Designing a minibinder against an HK97 gp10 family phage protein

The target is a phage protein of the HK97 gp10 family, or possibly one domain of it. Its site combines a largely nonpolar surface, built from several helices and dotted with charges, with an exposed strand edge.

Target sequence: MVELELDKSAVKTIEKALETLKEDRVRRVCQAASKRAATTARKAGTQALRNIYAIKGVSVVKSGVSINKLNNGTEMRIKGGYTSAQKYFKIKSLKRKGVFVSIKKGTETKVPNGFVSASGIFMKRQGKDRYPLKGIYGPALPQMFGNETVMNAMQKEGMEMYEKRLYHELERALGGN

Starting binder, 63 residues: MVKEIMRAFREIRRRAADRDDDPVAALADRDDGRVRGRDFPFRFFFNGEALLLEALRELRERR

Here is the predicted structure of the unmutated complex.
């Protein structure tokens, strides 16, 4: 008798949880968890990116990453073109050796036909002609976020936060006790 | 209760991930191989609704 009543009580508790977690509630719970996952993934990806690339500051990252609400989830979109090396990376002119840029941390690459103007602007020539002059550019933001290490960090940390937040939202929806 | 739901959720997600088909976290769009100014499409999606519905379905069937 006592064992049968405990079985009924456990079944009723599960039935209550299943009734509480209707499709509409599940969608809202998942959407809430996905928002925290996306912001966590952005933070993790930005940190991993800055550990790999010698990028100055975070302004280009903030302007190129958007987080958009979806009906049952969250989207992170990354946009941007090639980045000015002078603005976003370490670039220098060495007397009689040329112009050098550091894109990934710990590296240096000579810029073919690179020079610095009298006004201090780093530029390059396309061939043997004096003109036209071109700017010196590093990788686009999407190319940097596409780095395998950066993508893995975003997936790992984003998913960990998703499950942690999902646990919290389910506790809230089911009373927590 | 919530622990049981999350255990089922993680198991279903693990099976999907073993097939390189994790519906909660999406990979970058392959058409990002060419960089174009404003329209370089690189997207992440987090959507676990299907996995959670499956987990709840499995718990209901265990009755």
């Amino acid at each position: 008798m006592v064992e049968l009543e405990l079985d009924k009580s456990a079944v009723k508790t599960i039935e209550k949880a299943l009734e509480t977690l209707k499709e509409d509630r599940v969608r809202r719970v998942c959407q809430a968890a996905s928002k925290r996952a996306a912001t966590t993934a952005r933070k993790a990806g930005t940190q991993a990116l800055r550990n790999i690339y010698a990028i100055k500051g975070v302004s280009v990252v903030k302007s190129g990453v958007s987080i958009n609400k979806l009906n049952n989830g969250t989207e992170m979109r990354i946009k941007g073109g090639y980045t000015s090396a002078q603005k976003y990376f370490k670039i220098k002119s060495l007397k009689r050796k040329g112009v050098f840029v550091s894109i990934k941390k710990g590296t240096e690459t000579k810029v073919p036909n690179g020079f610095v103007s009298a006004s201090g602007i780093f530029m390059k020539r396309q061939g043997k002609d004096r003109y036209p002059l071109k700017g010196i550019y590093g990788p686009a933001l999407p190319q940097m976020f596409g780095n395998e290490t950066v993508m893995n960090a975003m997936q790992k940390e984003g998913m960990e936060m998703y499950e942690k937040r999902l646990y919290h939202e389910l506790e809230r929806a089911l009373g927590g006790n | 209760m919530v622990k049981e739901i999350m255990r089922a959720f993680r198991e279903i997600r693990r099976r999907a991930a073993d097939r390189d088909d994790d519906p909660v976290a999406a990979l970058a769009d392959r058409d990002d191989g060419r960089v174009r100014g404003r329209d370089f499409p690189f997207r992440f999606f987090f959507n676990g609704e299907a996995l959670l519905l499956e987990a709840l379905r499995e718990l209901r069937e265990r009755r």

The binder lays two helices against the target's helices and pairs its second strand with the target's strand, through backbone hydrogen bonds from binder F42, F44 and F46 to target I78, M76 and T74. Every structure and outcome here is computed, and nothing has been measured in a laboratory. Each variant is made from, and compared with, the best design so far, called the working design.

What does R13P do in the binder's first helix? It is predicted to be harmful. R13 rests against target M159 and forms a salt bridge with target E163, and with proline the binder can no longer be placed reliably. Proline removes the charge and tends to break helices, so either effect may be responsible.

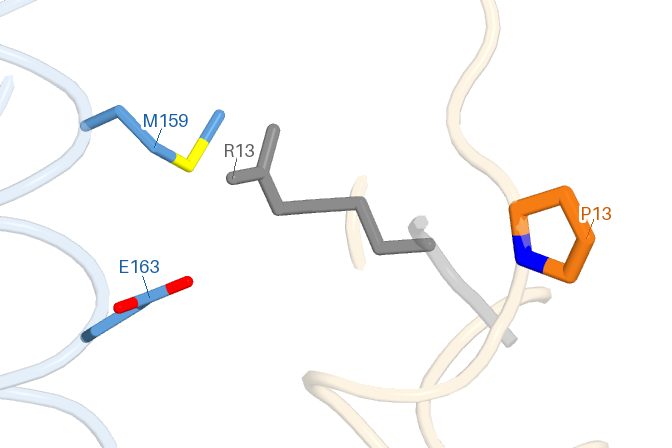
R13P near target M159 and E163, with the old side chain gray, the new one orange and target residues blue. The close-ups each come from a single predicted structure, whose polar contacts are dashed; the text counts only contacts that most of the models share.

How about A26N, in a binder loop? This one is predicted to be harmless, but brings no gain and is not kept. Alanine only grazes target Q155 and asparagine finds no lasting partner, suggesting that this side chain contributes little.

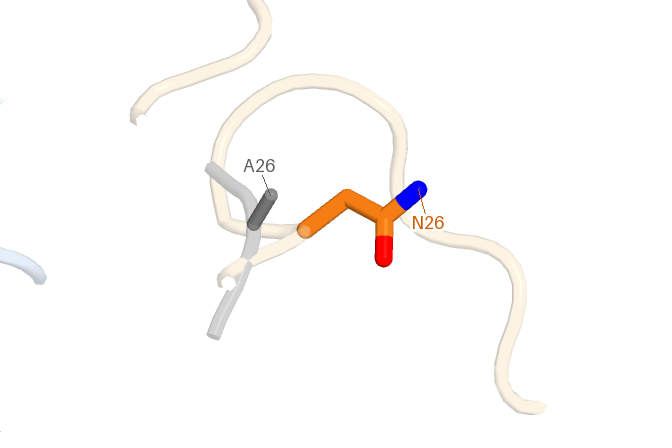
A26N, with no target residue near enough to be drawn.

Does adding a hydroxyl on the second strand, through F45Y, matter? Affinity is expected to stay about the same, so F45 remains. Phenylalanine lies against target L70 and E75, while tyrosine retains only L70, apparently at little cost.

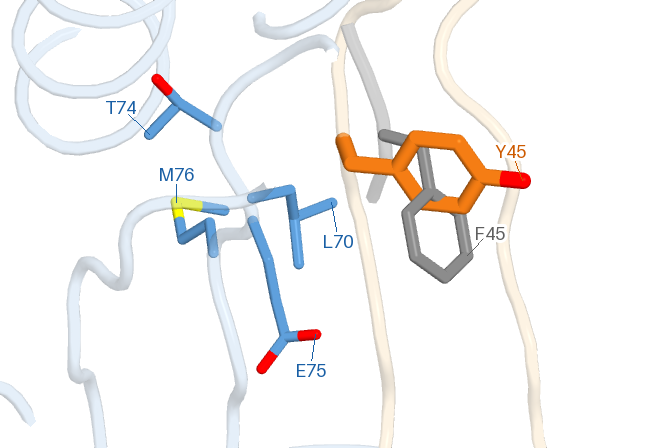
F45Y beside target L70, T74, E75 and M76.

What happens when L53R puts a charge on the second helix? The mutation is expected to enhance affinity, and it enters the working design. Like leucine, arginine touches target V26, but it also donates a hydrogen bond to the backbone of target E23. That bond plausibly outweighs the repulsion from nearby target R27.

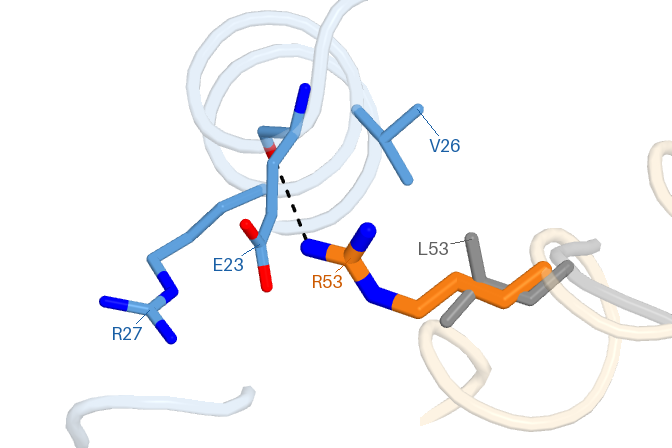
L53R with target E23, V26 and R27.

How do R13F, D39G and F40K fare together? They are predicted to be very harmful, leaving no dependable model of the complex. Beforehand, binder R13 pairs with target E163, D39 brushes target P142, and F40 leans on target Y82. Losing a salt bridge, loosening a loop and exchanging a ring for a charge could each contribute.

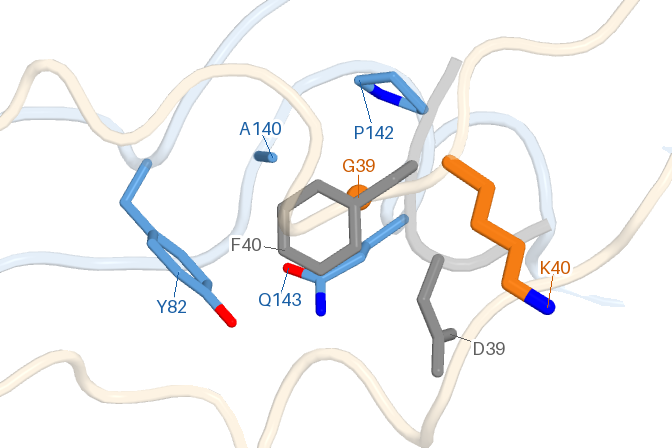
F40K and D39G near target Y82, A140, P142 and Q143.

What of F44R, in the middle of the paired strand? It is expected to reduce affinity. Phenylalanine sits among target A41, M154 and Q155. Arginine keeps the backbone bond to target M76, touches that residue and hydrogen-bonds to Q155, but gives up A41 and M154. A charge probably suits this mostly nonpolar pocket poorly.

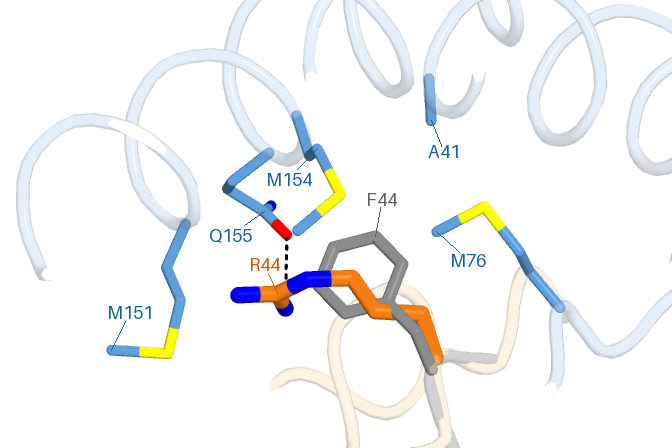
F44R among target A41, M76, M151, M154 and Q155.

And if L27Q, F46D and E49Q arrive at once? Predicted affinity falls sharply, and the binder's placement becomes uncertain. In the working design, L27 touches target M151, F46 nestles among target S34, A37, A38, A41 and G158, and E49 forms a salt bridge with target R27. Aspartate seems ill suited to the ring's niche, but this variant cannot apportion the blame.

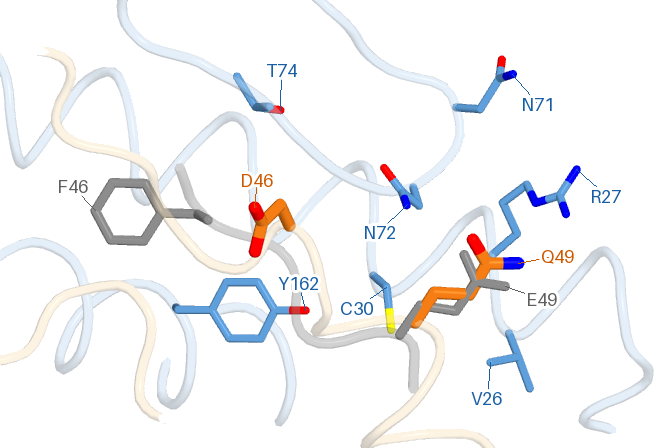
F46D and E49Q, with the variant laid onto the earlier design's pose, near target V26, R27, C30, N71, N72, T74 and Y162.

What does E49Q do alone? It is predicted to be very harmful. Glutamate lies against target R27 and C30 and pairs with the arginine's charge, whereas glutamine merely skims target E23, V26 and C30. Binder R53 also loses its hold on E23 and V26, and binder R10 its salt bridge with target E163. Since the two side chains are similar in size, the charge probably helps position the second helix.

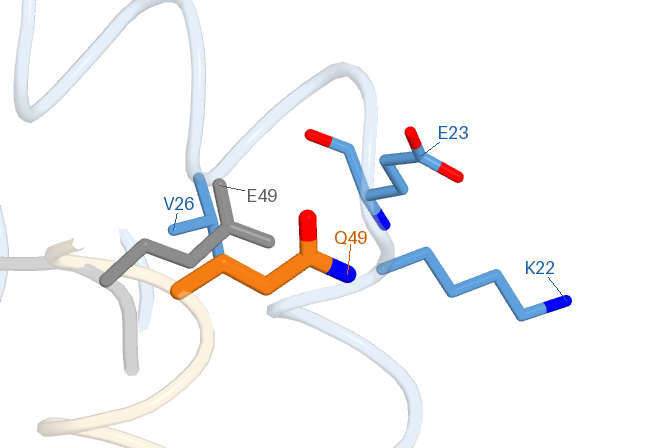
E49Q, with the old binder laid onto the new pose, near target K22, E23 and V26.

Where does F44M leave the design? It is predicted to be helpful, and joins L53R in the working design. Methionine preserves the backbone bond and the contacts with target M154 and Q155, and rests on target M76 in place of A41. Binder V35 also gains target Y82, and binder F42 gains target G146. A flexible nonpolar chain may fit this pocket more comfortably than a rigid ring.

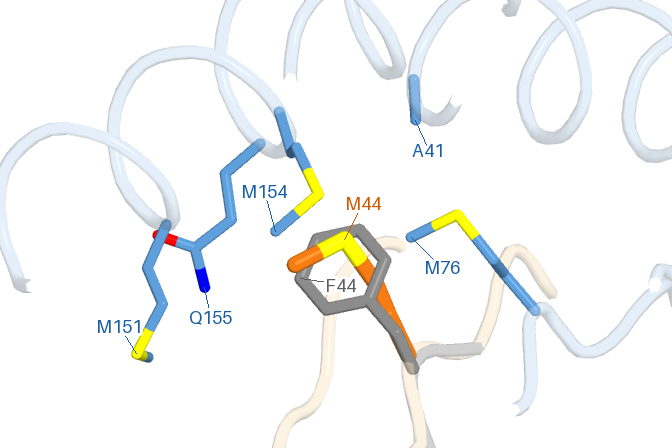
F44M among target A41, M76, M151, M154 and Q155.

What follows from R63L, at the binder's C terminus? No real change in affinity is expected, and R63 stays. Arginine touches target I14, and leucine adds target V11. An extra contact may be worth little at a chain end, which is often mobile.

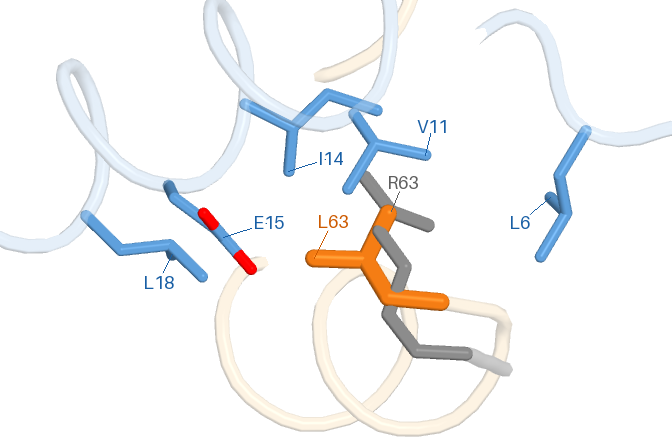
R63L near target L6, V11, I14, E15 and L18.

How does F46H, one ring for another, turn out? It is expected to reduce affinity greatly. Histidine loses the niche around target A37 and A38 and the backbone bond to target T74, bonding through its backbone to target N72 instead. The binder shifts, and its F42 loses the backbone bond to target I78. The smaller, more polar ring probably cannot anchor the strand.

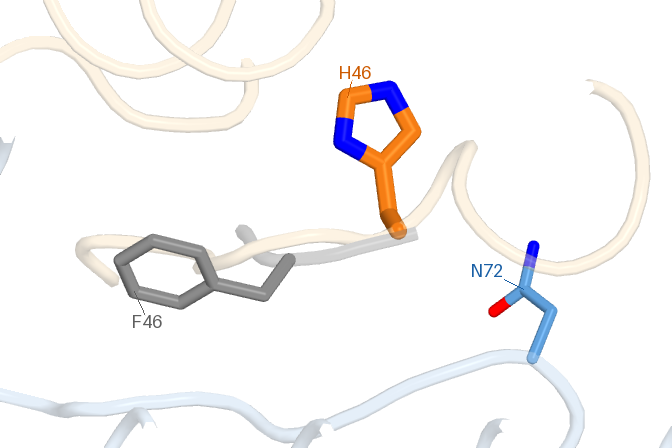
F46H, with the old binder laid onto the new pose, beside target N72.

What about an aromatic terminus, with R63F? The prediction is neutral, so the working design stands. Phenylalanine keeps target I14 and adds V11, as leucine does, again suggesting that more nonpolar contact here buys little.

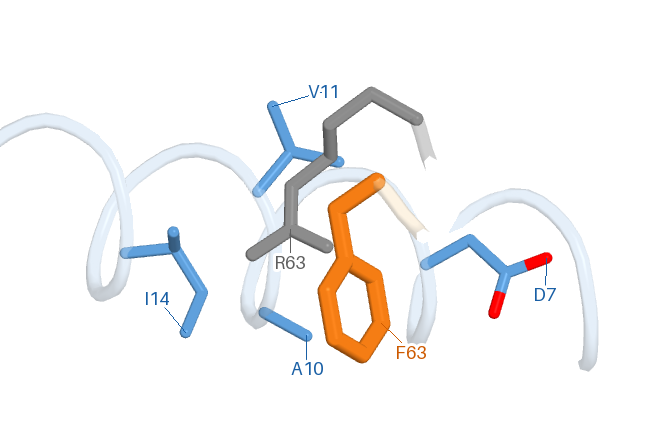
R63F near target D7, A10, V11 and I14.

Does D31S, on the binder's first strand, make a difference? It is predicted to be harmless, without benefit, and is left behind. Neither aspartate nor serine keeps up any contact with the target.

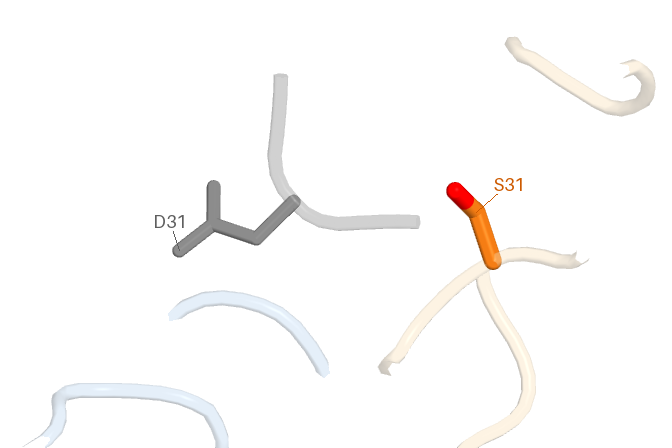
D31S, with the old binder laid onto the new pose and no target residue near enough to be drawn.

What comes of enlarging a side chain with M44W? The mutation is predicted to be harmful. Tryptophan keeps methionine's partners and adds target M151, so its own contacts do not explain the result. Among changes elsewhere, binder F42 loses target M154 and binder I5 loses target L170, hinting that the bulk disturbs the wider fit.

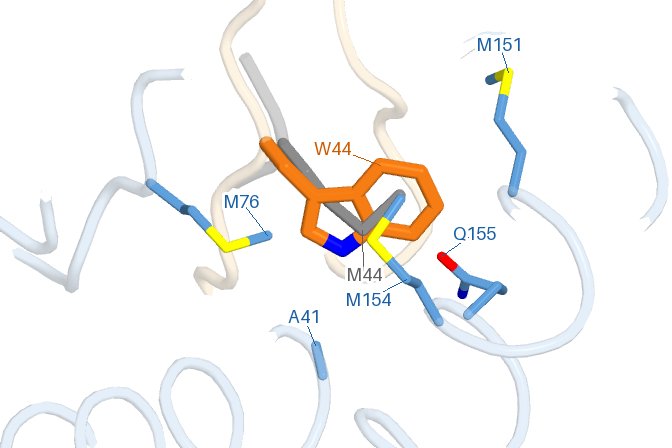
M44W among target A41, M76, M151, M154 and Q155.

How does the combination of V24Y, A28I and F45R do? It is expected to enhance affinity, and all three mutations pass into the working design. Tyrosine keeps valine's contact with target M159 and extends to Q155 and K156. Isoleucine reaches target Q155, where alanine has no stable partner. Arginine holds on to target L70 and E75 and adds a salt bridge with the latter. Each is a plausible contributor, but none is tested alone.

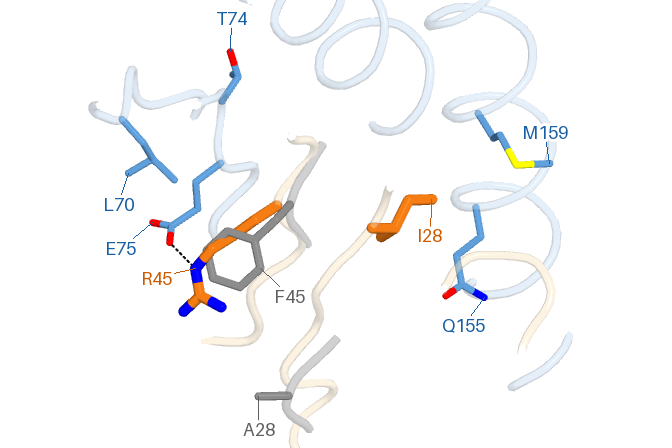
F45R and A28I with target L70, T74, E75, Q155 and M159.

What do P23Y, R30Q and D32L do together? They are predicted to be very harmful. Binder R30 lies on target M151 and hydrogen-bonds to Q155, while P23 and D32 only brush target M159 and M151, respectively. None of the replacements holds a contact, and binder Y24 loses its partners too. The lost hydrogen bond or a reshaped loop could be the cause.

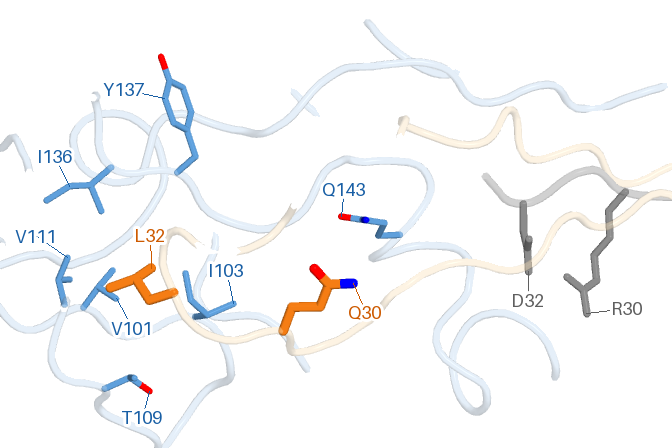
D32L and R30Q, with the old binder laid onto the new pose, near target V101, I103, T109, V111, I136, Y137 and Q143.

The best design overall carries V24Y, A28I, F44M, F45R and L53R. It is predicted to be far better than the start, with a confidently modelled interface.

Final sequence: MVKEIMRAFREIRRRAADRDDDPYAALIDRDDGRVRGRDFPFRMRFNGEALLREALRELRERR

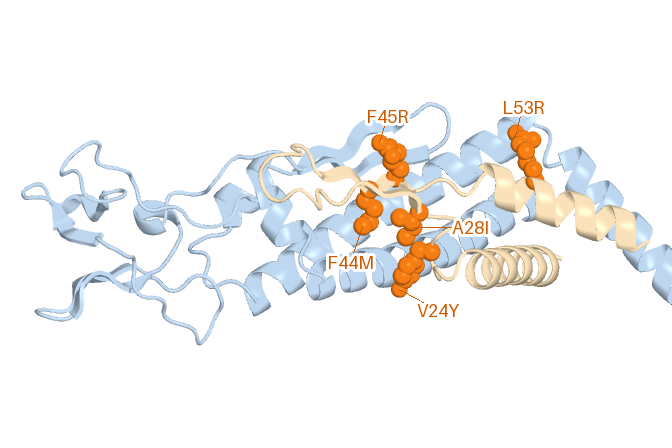
The final complex, with the target pale blue, the binder pale orange and side chains that differ from the start as orange spheres.

So what does this target want from a binder? The predictions favor a strand paired with target T74, M76 and I78, carrying phenylalanine at binder position 46 and a flexible nonpolar side chain at 44. On the second helix they favor glutamate at 49, beside target R27, and arginine at 53, reaching the backbone of target E23. Binder Y24, I28 and R45 are favored as a group. The modelled interface also rests on binder R13 pairing with target E163, and on nonpolar binder residues never varied here, including M6, F9, F42 and L56.

The predictions argue against proline at binder position 13, arginine or tryptophan at 44, a polar replacement at 46, neutralizing 49, and the combination of P23Y, R30Q and D32L. They are indifferent to the mutations tried at 26, 31 and 63.